# Binding TsaE with a designed minibinder

The target is the tRNA threonylcarbamoyladenosine biosynthesis protein TsaE from the Patescibacteria group.

Target sequence: MSDMASVSKISRSKKETEEIARGFLRRVLFSRIRKRAIVVGLSGELSAGKTAFVQAVGKLLRIKRKMPSPTFVIIRRYPLQGEPIENLFHLDAYRLKSGQELLYLGWREIIKNPKNLVLLEWPERVAKVMPKSHHQIEISHIEKGRRGFKIKYV

Starting binder sequence: EESLRSKLQKAAFRVADENGVTVGLRIDDPGDFVIEVIDKQGRVAVAERKDGNIVYYQEQPDGTFKRYDKVEELLKENAELLKEILDEI

Backbone model:
Amino acid sequence: MSDMASVSKISRSKKETEEIARGFLRRVLFSRIRKRAIVVGLSGELSAGKTAFVQAVGKLLRIKRKMPSPTFVIIRRYPLQGEPIENLFHLDAYRLKSGQELLYLGWREIIKNPKNLVLLEWPERVAKVMPKSHHQIEISHIEKGRRGFKIKYV
Amino acid sequence: EESLRSKLQKAAFRVADENGVTVGLRIDDPGDFVIEVIDKQGRVAVAERKDGNIVYYQEQPDGTFKRYDKVEELLKENAELLKEILDEI
């Protein structure tokens, strides 16, 4: 049943990952009417490509600088220009024990704002504070450096 | 009374908005935090407060980070951003 609600894609390169991100953005930004942020949970094994997908999204949203892996922080806010979305939030919950730490960072205000796009790595670590309806992208290793993307839209 | 966590988050996001820069945060315990500022040129600097002490890091051209004890030792633009945030709390 879960596969009937999802789209599966394979990426063999950075360029193909960018095309997957482009298709994703086209679909989630198509709706003009939102009462809340666009929230995307990125799951998958360590080093499966979650941060690379975030970087692809950032490039497509005209973030002119590199978006390094979060080494020091849990939440990073990137301002955007000339877009229907005003902020890209990149969160990494890998080291979190619960969703309480997100609440301390203003999580509820972030997810209420329809001008925010939120990409959260390791959503399972904070499941209790995730919006009930959020997009999900599972990223997996496939042989020879290929990546599988399983996308569930809300 | 506004908590340190709330003051820090508000200051960081306000400074980021006013300067058009990227900011990152981690808040662990009362008084322990990390602030990351990334300027428009992509230069990364960090302030980490742990156990009452603040240390600073500046990204070097080779992608490594050099540690400093004083904010004034960072690149001027990064230092000003971090100082503005820290002065609010």

Every structure and every change in binding described here comes from computation rather than measurement.

## The first helix and first strand

If F13W is made in the starting binder, binding to the target is likely to be better. Phe13, on the binder's first helix, rests against target Arg77 and Phe89. Tryptophan keeps both, reaches target Ile75 and hydrogen-bonds through its backbone to Arg77. Binder Gln9 loses a hydrogen bond, but the larger ring seems to cover this patch more fully. The variant becomes the current lead.

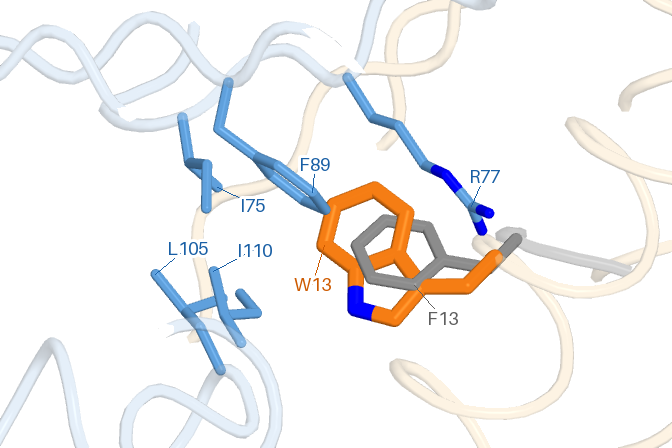
F13W beside target Ile75, Arg77, Phe89 and Leu105, with the old side chain gray, the new one orange and target residues blue. Dashes in these pictures mark polar contacts in a single prediction; the description keeps to bonds found in a majority of the models.

Where V23I/F65Y is added, predicted affinity climbs. Binder residue 23, in the first strand, still pairs its backbone with target Arg77, and residue 65, in the fifth, still lies against target Phe72. Nearby, binder Trp13 leaves target Phe89 and hydrogen-bonds to the backbone of target Leu105. That bond may contribute, though neither mutation can be credited alone. Both are carried forward in the current lead.

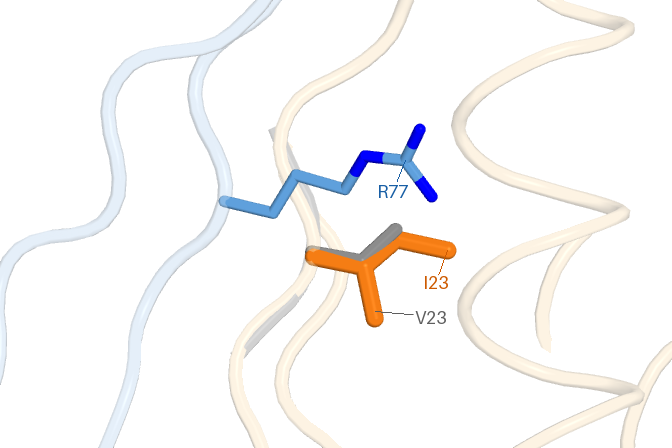
V23I beside target Arg77.

## Along the binder's sheet and helix

The G42N variant's engagement with the target likely fades. Gly42, in the binder's third strand, only grazes target Arg65, whereas asparagine touches Arg65 and Lys66 and hydrogen-bonds with the latter. However, binder Trp13 and Leu25 lose their contacts with target Leu105, and Trp13 also leaves Ile75. The gains at the edge seem to cost more in the center, and Gly42 stays.

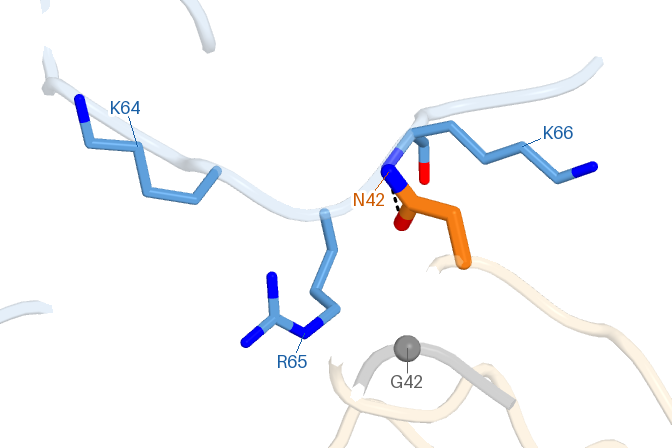
G42N beside target Lys64, Arg65 and Lys66.

If Q9L/W13F is made in the binder's first helix, binding is likely to be far poorer than the current lead's. Leucine touches target Leu105 as glutamine does. Phenylalanine keeps target Arg77 but misses Ile75, and it lacks the ring NH needed to bond with the Leu105 backbone. This fits the earlier preference for tryptophan, although Q9L may share the blame. Neither mutation is kept.

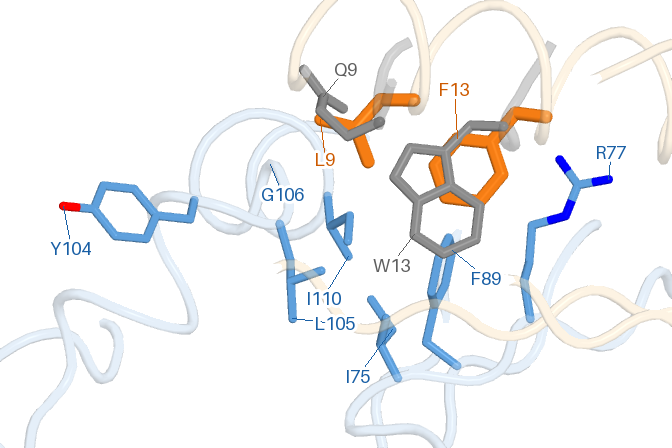
W13F and Q9L with target Ile75, Arg77, Leu105 and neighboring residues.

Where I23T/Y68F is made, computed affinity drops sharply. Binder Thr23 preserves the backbone pairing with target Arg77, and binder residue 68, in the fifth strand, has no lasting target contact in either form. The losses lie elsewhere, as binder Trp13 and Leu25 disengage from target Leu105 and binder Ile27 from target Tyr104. The pair is set aside.

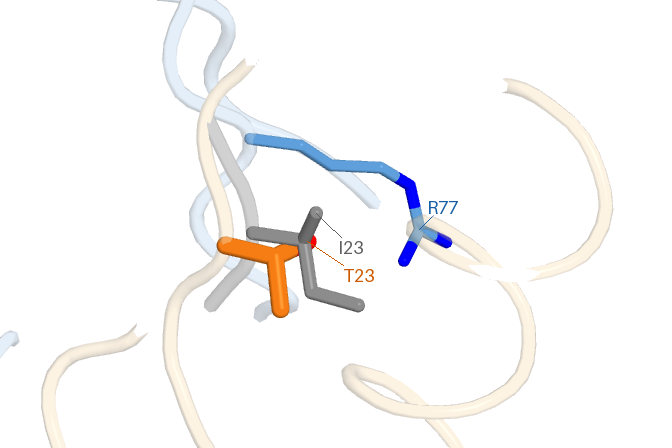
I23T beside target Arg77.

The V21I/G31D variant's engagement likely remains steady. Binder residue 21, in a loop, only brushes target Arg77 and Pro79 as either valine or isoleucine, and residue 31, in the second strand, stays clear of the target. A hydrogen bond from binder Asp29 to target Tyr104 disappears without evident cost. The current lead is unchanged.

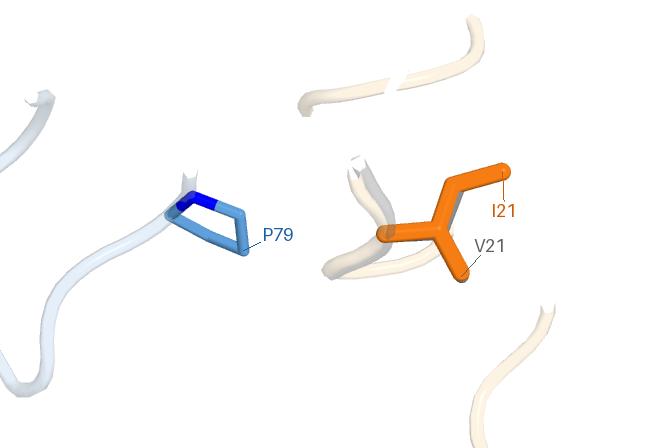
V21I beside target Pro79.

If I23T is made alone, binding is likely to be far poorer, so Y68F is not needed to explain the earlier drop. The backbone pairing with target Arg77 again survives, but binder Trp13 loses its bond to target Leu105, and binder Ile27 and Asp29 lose interactions with target Tyr104. Threonine is smaller and more polar than isoleucine and may support the binder's strand and helix less well. Ile23 stays.

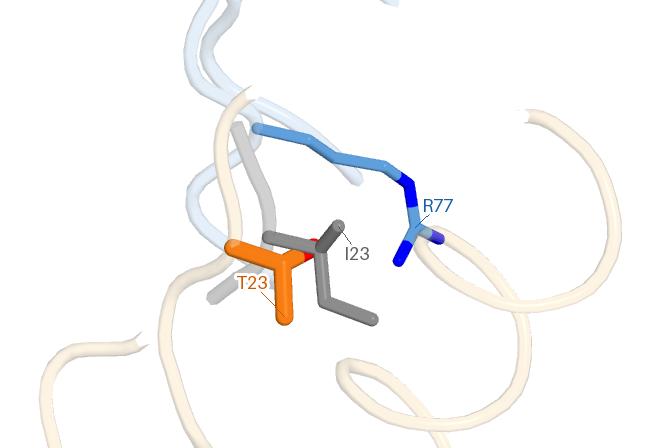
I23T, as a single mutation, beside target Arg77.

Where D28V/G42N is made, predicted affinity slips. Asp28, in the binder's first strand, has no stable contact, and valine merely skims target Glu101 and Tyr104. Binder Asn42 again engages target Arg65 and Lys66, while Trp13 again loses target Ile75 and Leu105. The result resembles G42N alone, with no sign of rescue by valine, and both mutations are dropped.

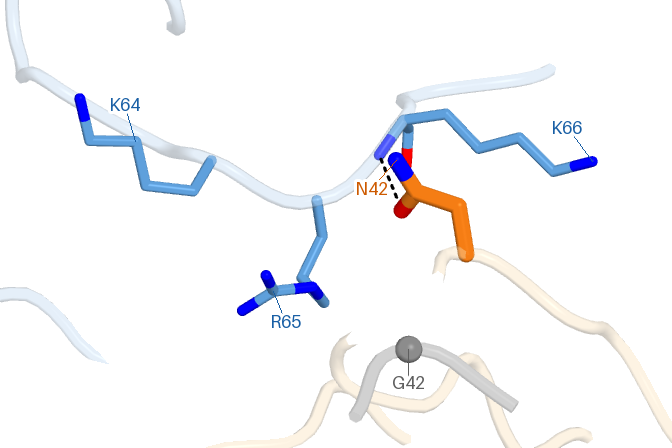
G42N beside target Lys64, Arg65 and Lys66.

## Around target Tyr104 and Arg65

The R5I variant's engagement likely weakens. Both side chains reach from the binder's first helix to target Tyr104, and binder Trp13 even regains target Phe89, so the contacts do not explain the loss. A long, flexible arginine may lie across the aromatic ring better than a short, branched isoleucine, which also favors helices less. Arg5 is retained.

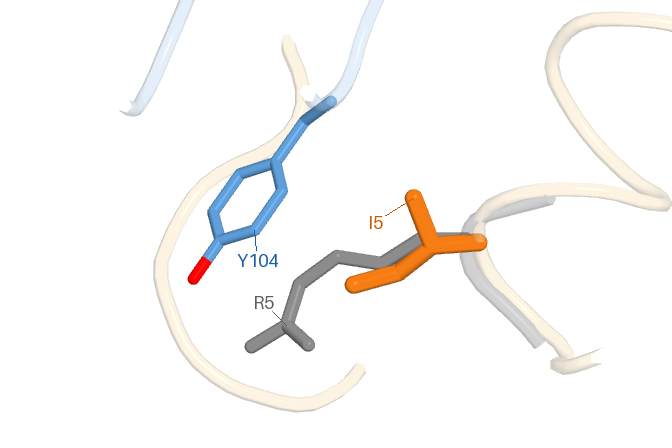
R5I beside target Tyr104.

If V44I is made, binding is likely to be much poorer. Val44, in the binder's third strand, makes no persistent target contact, while isoleucine reaches target Lys66. Meanwhile binder Trp13 and Leu25 lose target Leu105, and binder Arg26 loses its hydrogen bond to the backbone of target Phe72. As with Asn42, extra bulk here may nudge the binder out of its seat. Val44 stays.

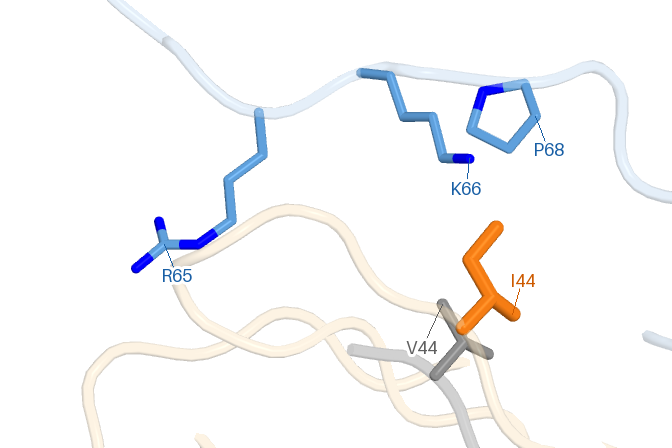
V44I beside target Arg65, Lys66 and Pro68.

Where T22P/Y65W is made, modelled affinity declines. Proline, in the binder's first strand, keeps threonine's contacts with target Arg76 and Tyr78 and adds target Arg65. Tryptophan, like tyrosine, lies against target Phe72. Binder Trp13, however, parts from target Ile75 and Leu105. Either proline's rigid backbone or the larger ring could be responsible, and neither is adopted.

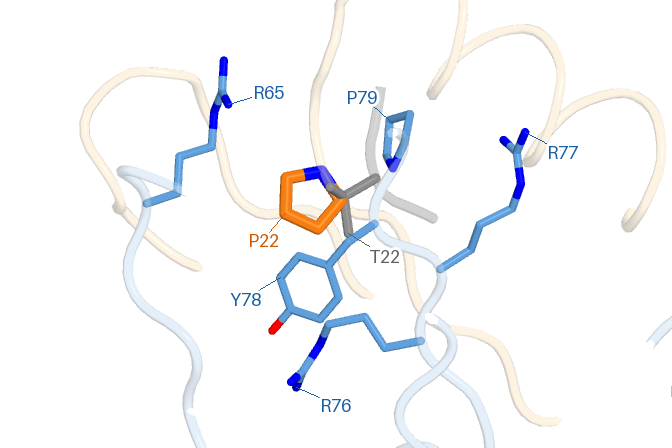
T22P with target Arg65, Arg76, Tyr78 and neighboring residues.

The D29W variant's engagement likely fades markedly. Asp29, in the loop after the binder's first strand, both touches and hydrogen-bonds to target Tyr104. Tryptophan finds no stable contact, and binder Gln9, Trp13 and Leu25 all lose target Leu105. Since V21I/G31D tolerates loss of the Asp29 hydrogen bond, this wider disturbance is the more plausible cause. Asp29 remains.

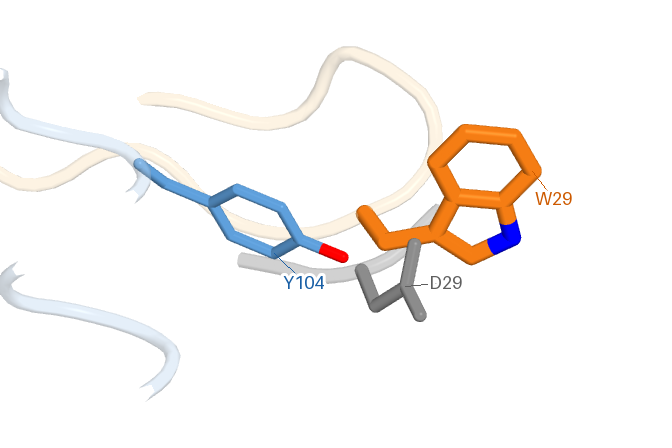
D29W beside target Tyr104.

## The binder's amino terminus and the paired strands

If E2L is made, binding is likely to be comparable to the current lead's. Neither glutamate nor leucine at the binder's amino terminus holds on to the target, and no other contact changes. Removing a charge this far from the interface appears to matter little, and the mutation is not carried forward.

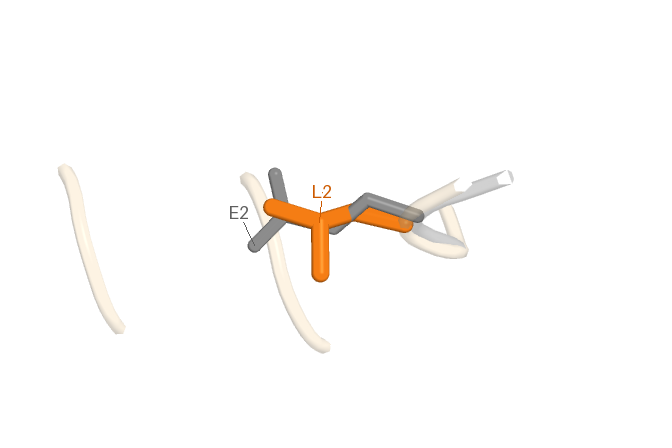
E2L, with no target residue close enough to be drawn.

Where W13Y/G24F is made, predicted affinity falls steeply. Tyrosine loses all of binder Trp13's contacts with target Ile75, Arg77 and Leu105. Gly24, in the binder's first strand, lies lightly against target Val73, Ile75 and Arg76, whereas phenylalanine presses on Val73 and Arg76. The binder shifts position, gaining a salt bridge from its Glu48 to target Arg95 but pulling Arg5 and Gln9 off the target. The new ring may act as a wedge, though its effect cannot be separated from that of W13Y. Both are discarded.

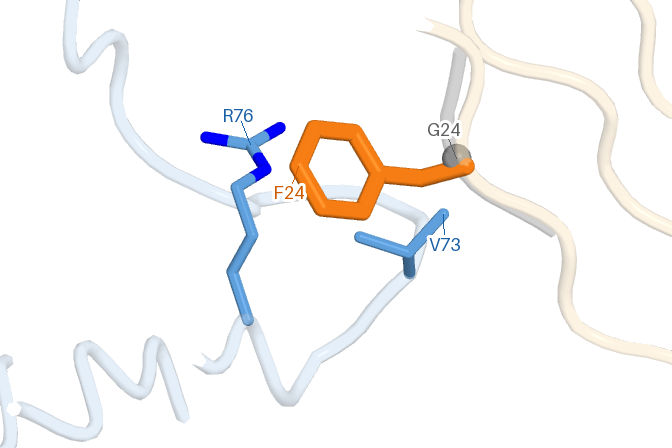
G24F beside target Val73 and Arg76, with the old binder laid onto the new pose.

The Q9R variant's engagement likely diminishes. Gln9, on the binder's first helix, rests on target Leu105. Arginine keeps that contact, reaches target Gly106 and hydrogen-bonds to the backbone of Tyr104. Yet neighboring binder Trp13 loses its bond to Leu105 and returns toward target Phe89, suggesting that the longer side chain competes for the same stretch of backbone. Gln9 stays.

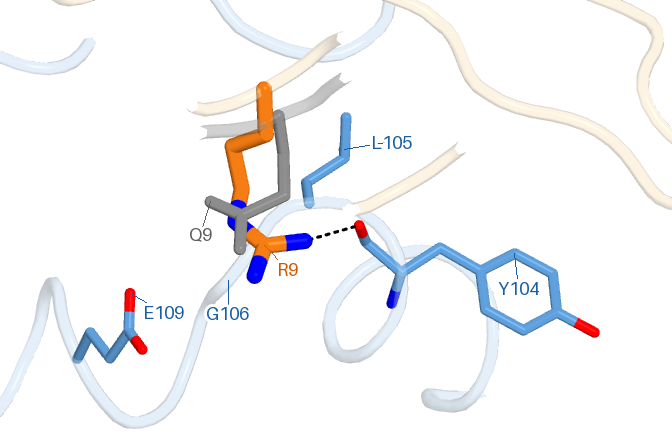
Q9R beside target Tyr104, Leu105, Gly106 and Glu109.

If I23V/R26K is made in the binder's first strand, binding is likely to be far poorer. Valine keeps the backbone pairing with target Arg77. Lysine still touches target Val73 and Ile74 and avoids arginine's close approach to the like-charged target Arg95, but it loses the hydrogen bond to the Phe72 backbone. Binder Trp13, Ile27 and Asp29 suffer the same losses as with I23T, which hints at a role for residue 23 without isolating it. The current lead stands.

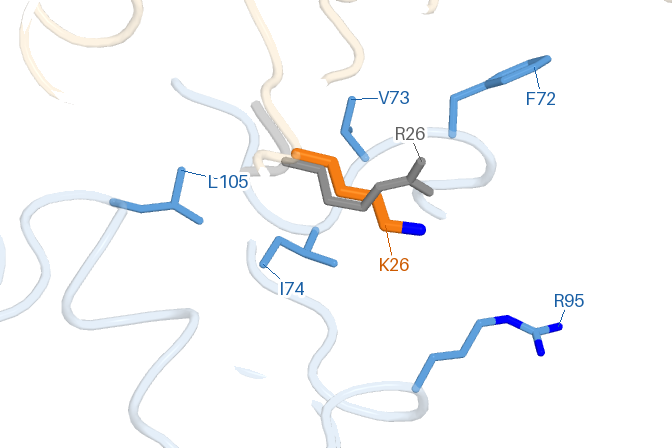
R26K with target Phe72, Val73, Ile74 and Arg95.

Where V21I is made alone, computed affinity slips. This binder loop residue still only grazes target Arg77 and Pro79, and nothing else in the contacts accounts for the decline. The neutral result for V21I/G31D could reflect compensation by Asp31 or simply variation between predictions. Val21 is kept.

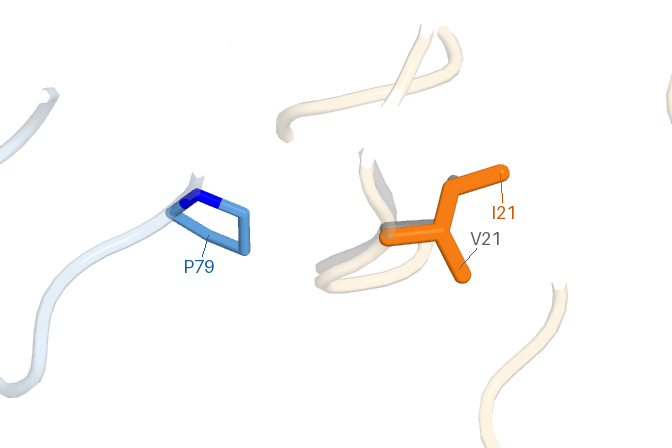
V21I, as a single mutation, beside target Pro79.

## What the target asks of a binder

The best design overall carries F13W/V23I/F65Y. It is predicted to bind far better than the starting binder, and its interface is modelled with confidence.

Final binder sequence: EESLRSKLQKAAWRVADENGVTIGLRIDDPGDFVIEVIDKQGRVAVAERKDGNIVYYQEQPDGTYKRYDKVEELLKENAELLKEILDEI

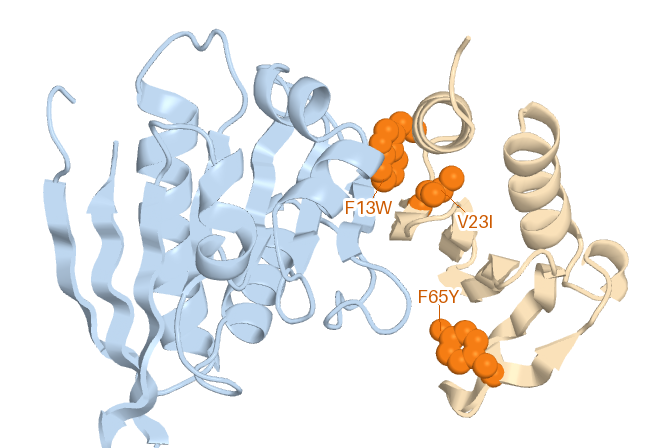
The whole final complex, with the target pale blue, the binder pale orange and the side chains that differ from the start as orange spheres.

The predictions favor a binder strand that pairs with the target's Ile74 to Arg77 segment through the backbones of residues 23 and 25. Side chains matter even there: binder position 23 prefers hydrophobic isoleucine to polar threonine. Arginine at 26 bonds to the backbone of target Phe72, while binder Val34, Val46 and an aromatic residue at 65 gather around that ring. Binder Glu36 supplies a negative partner for target Arg76.

On the binder's helix, the predictions favor tryptophan at 13, large enough to span target Ile75 and Arg77 and able to hydrogen-bond to the Leu105 backbone. That bond is missing from every variant with a large predicted loss. Around it, target Tyr104 and Leu105 are best served by the binder's long Arg5, neutral Gln9, hydrophobic Leu25 and Ile27, and small, polar Asp29.

The predictions disfavor added bulk at binder positions 29, 42 and 44, isoleucine at 5 and arginine at 9, and they give no support to replacing Gly24. New contacts with target Arg65 and Lys66 repeatedly come with losses around Leu105, so the favored designs are those that keep this central patch intact.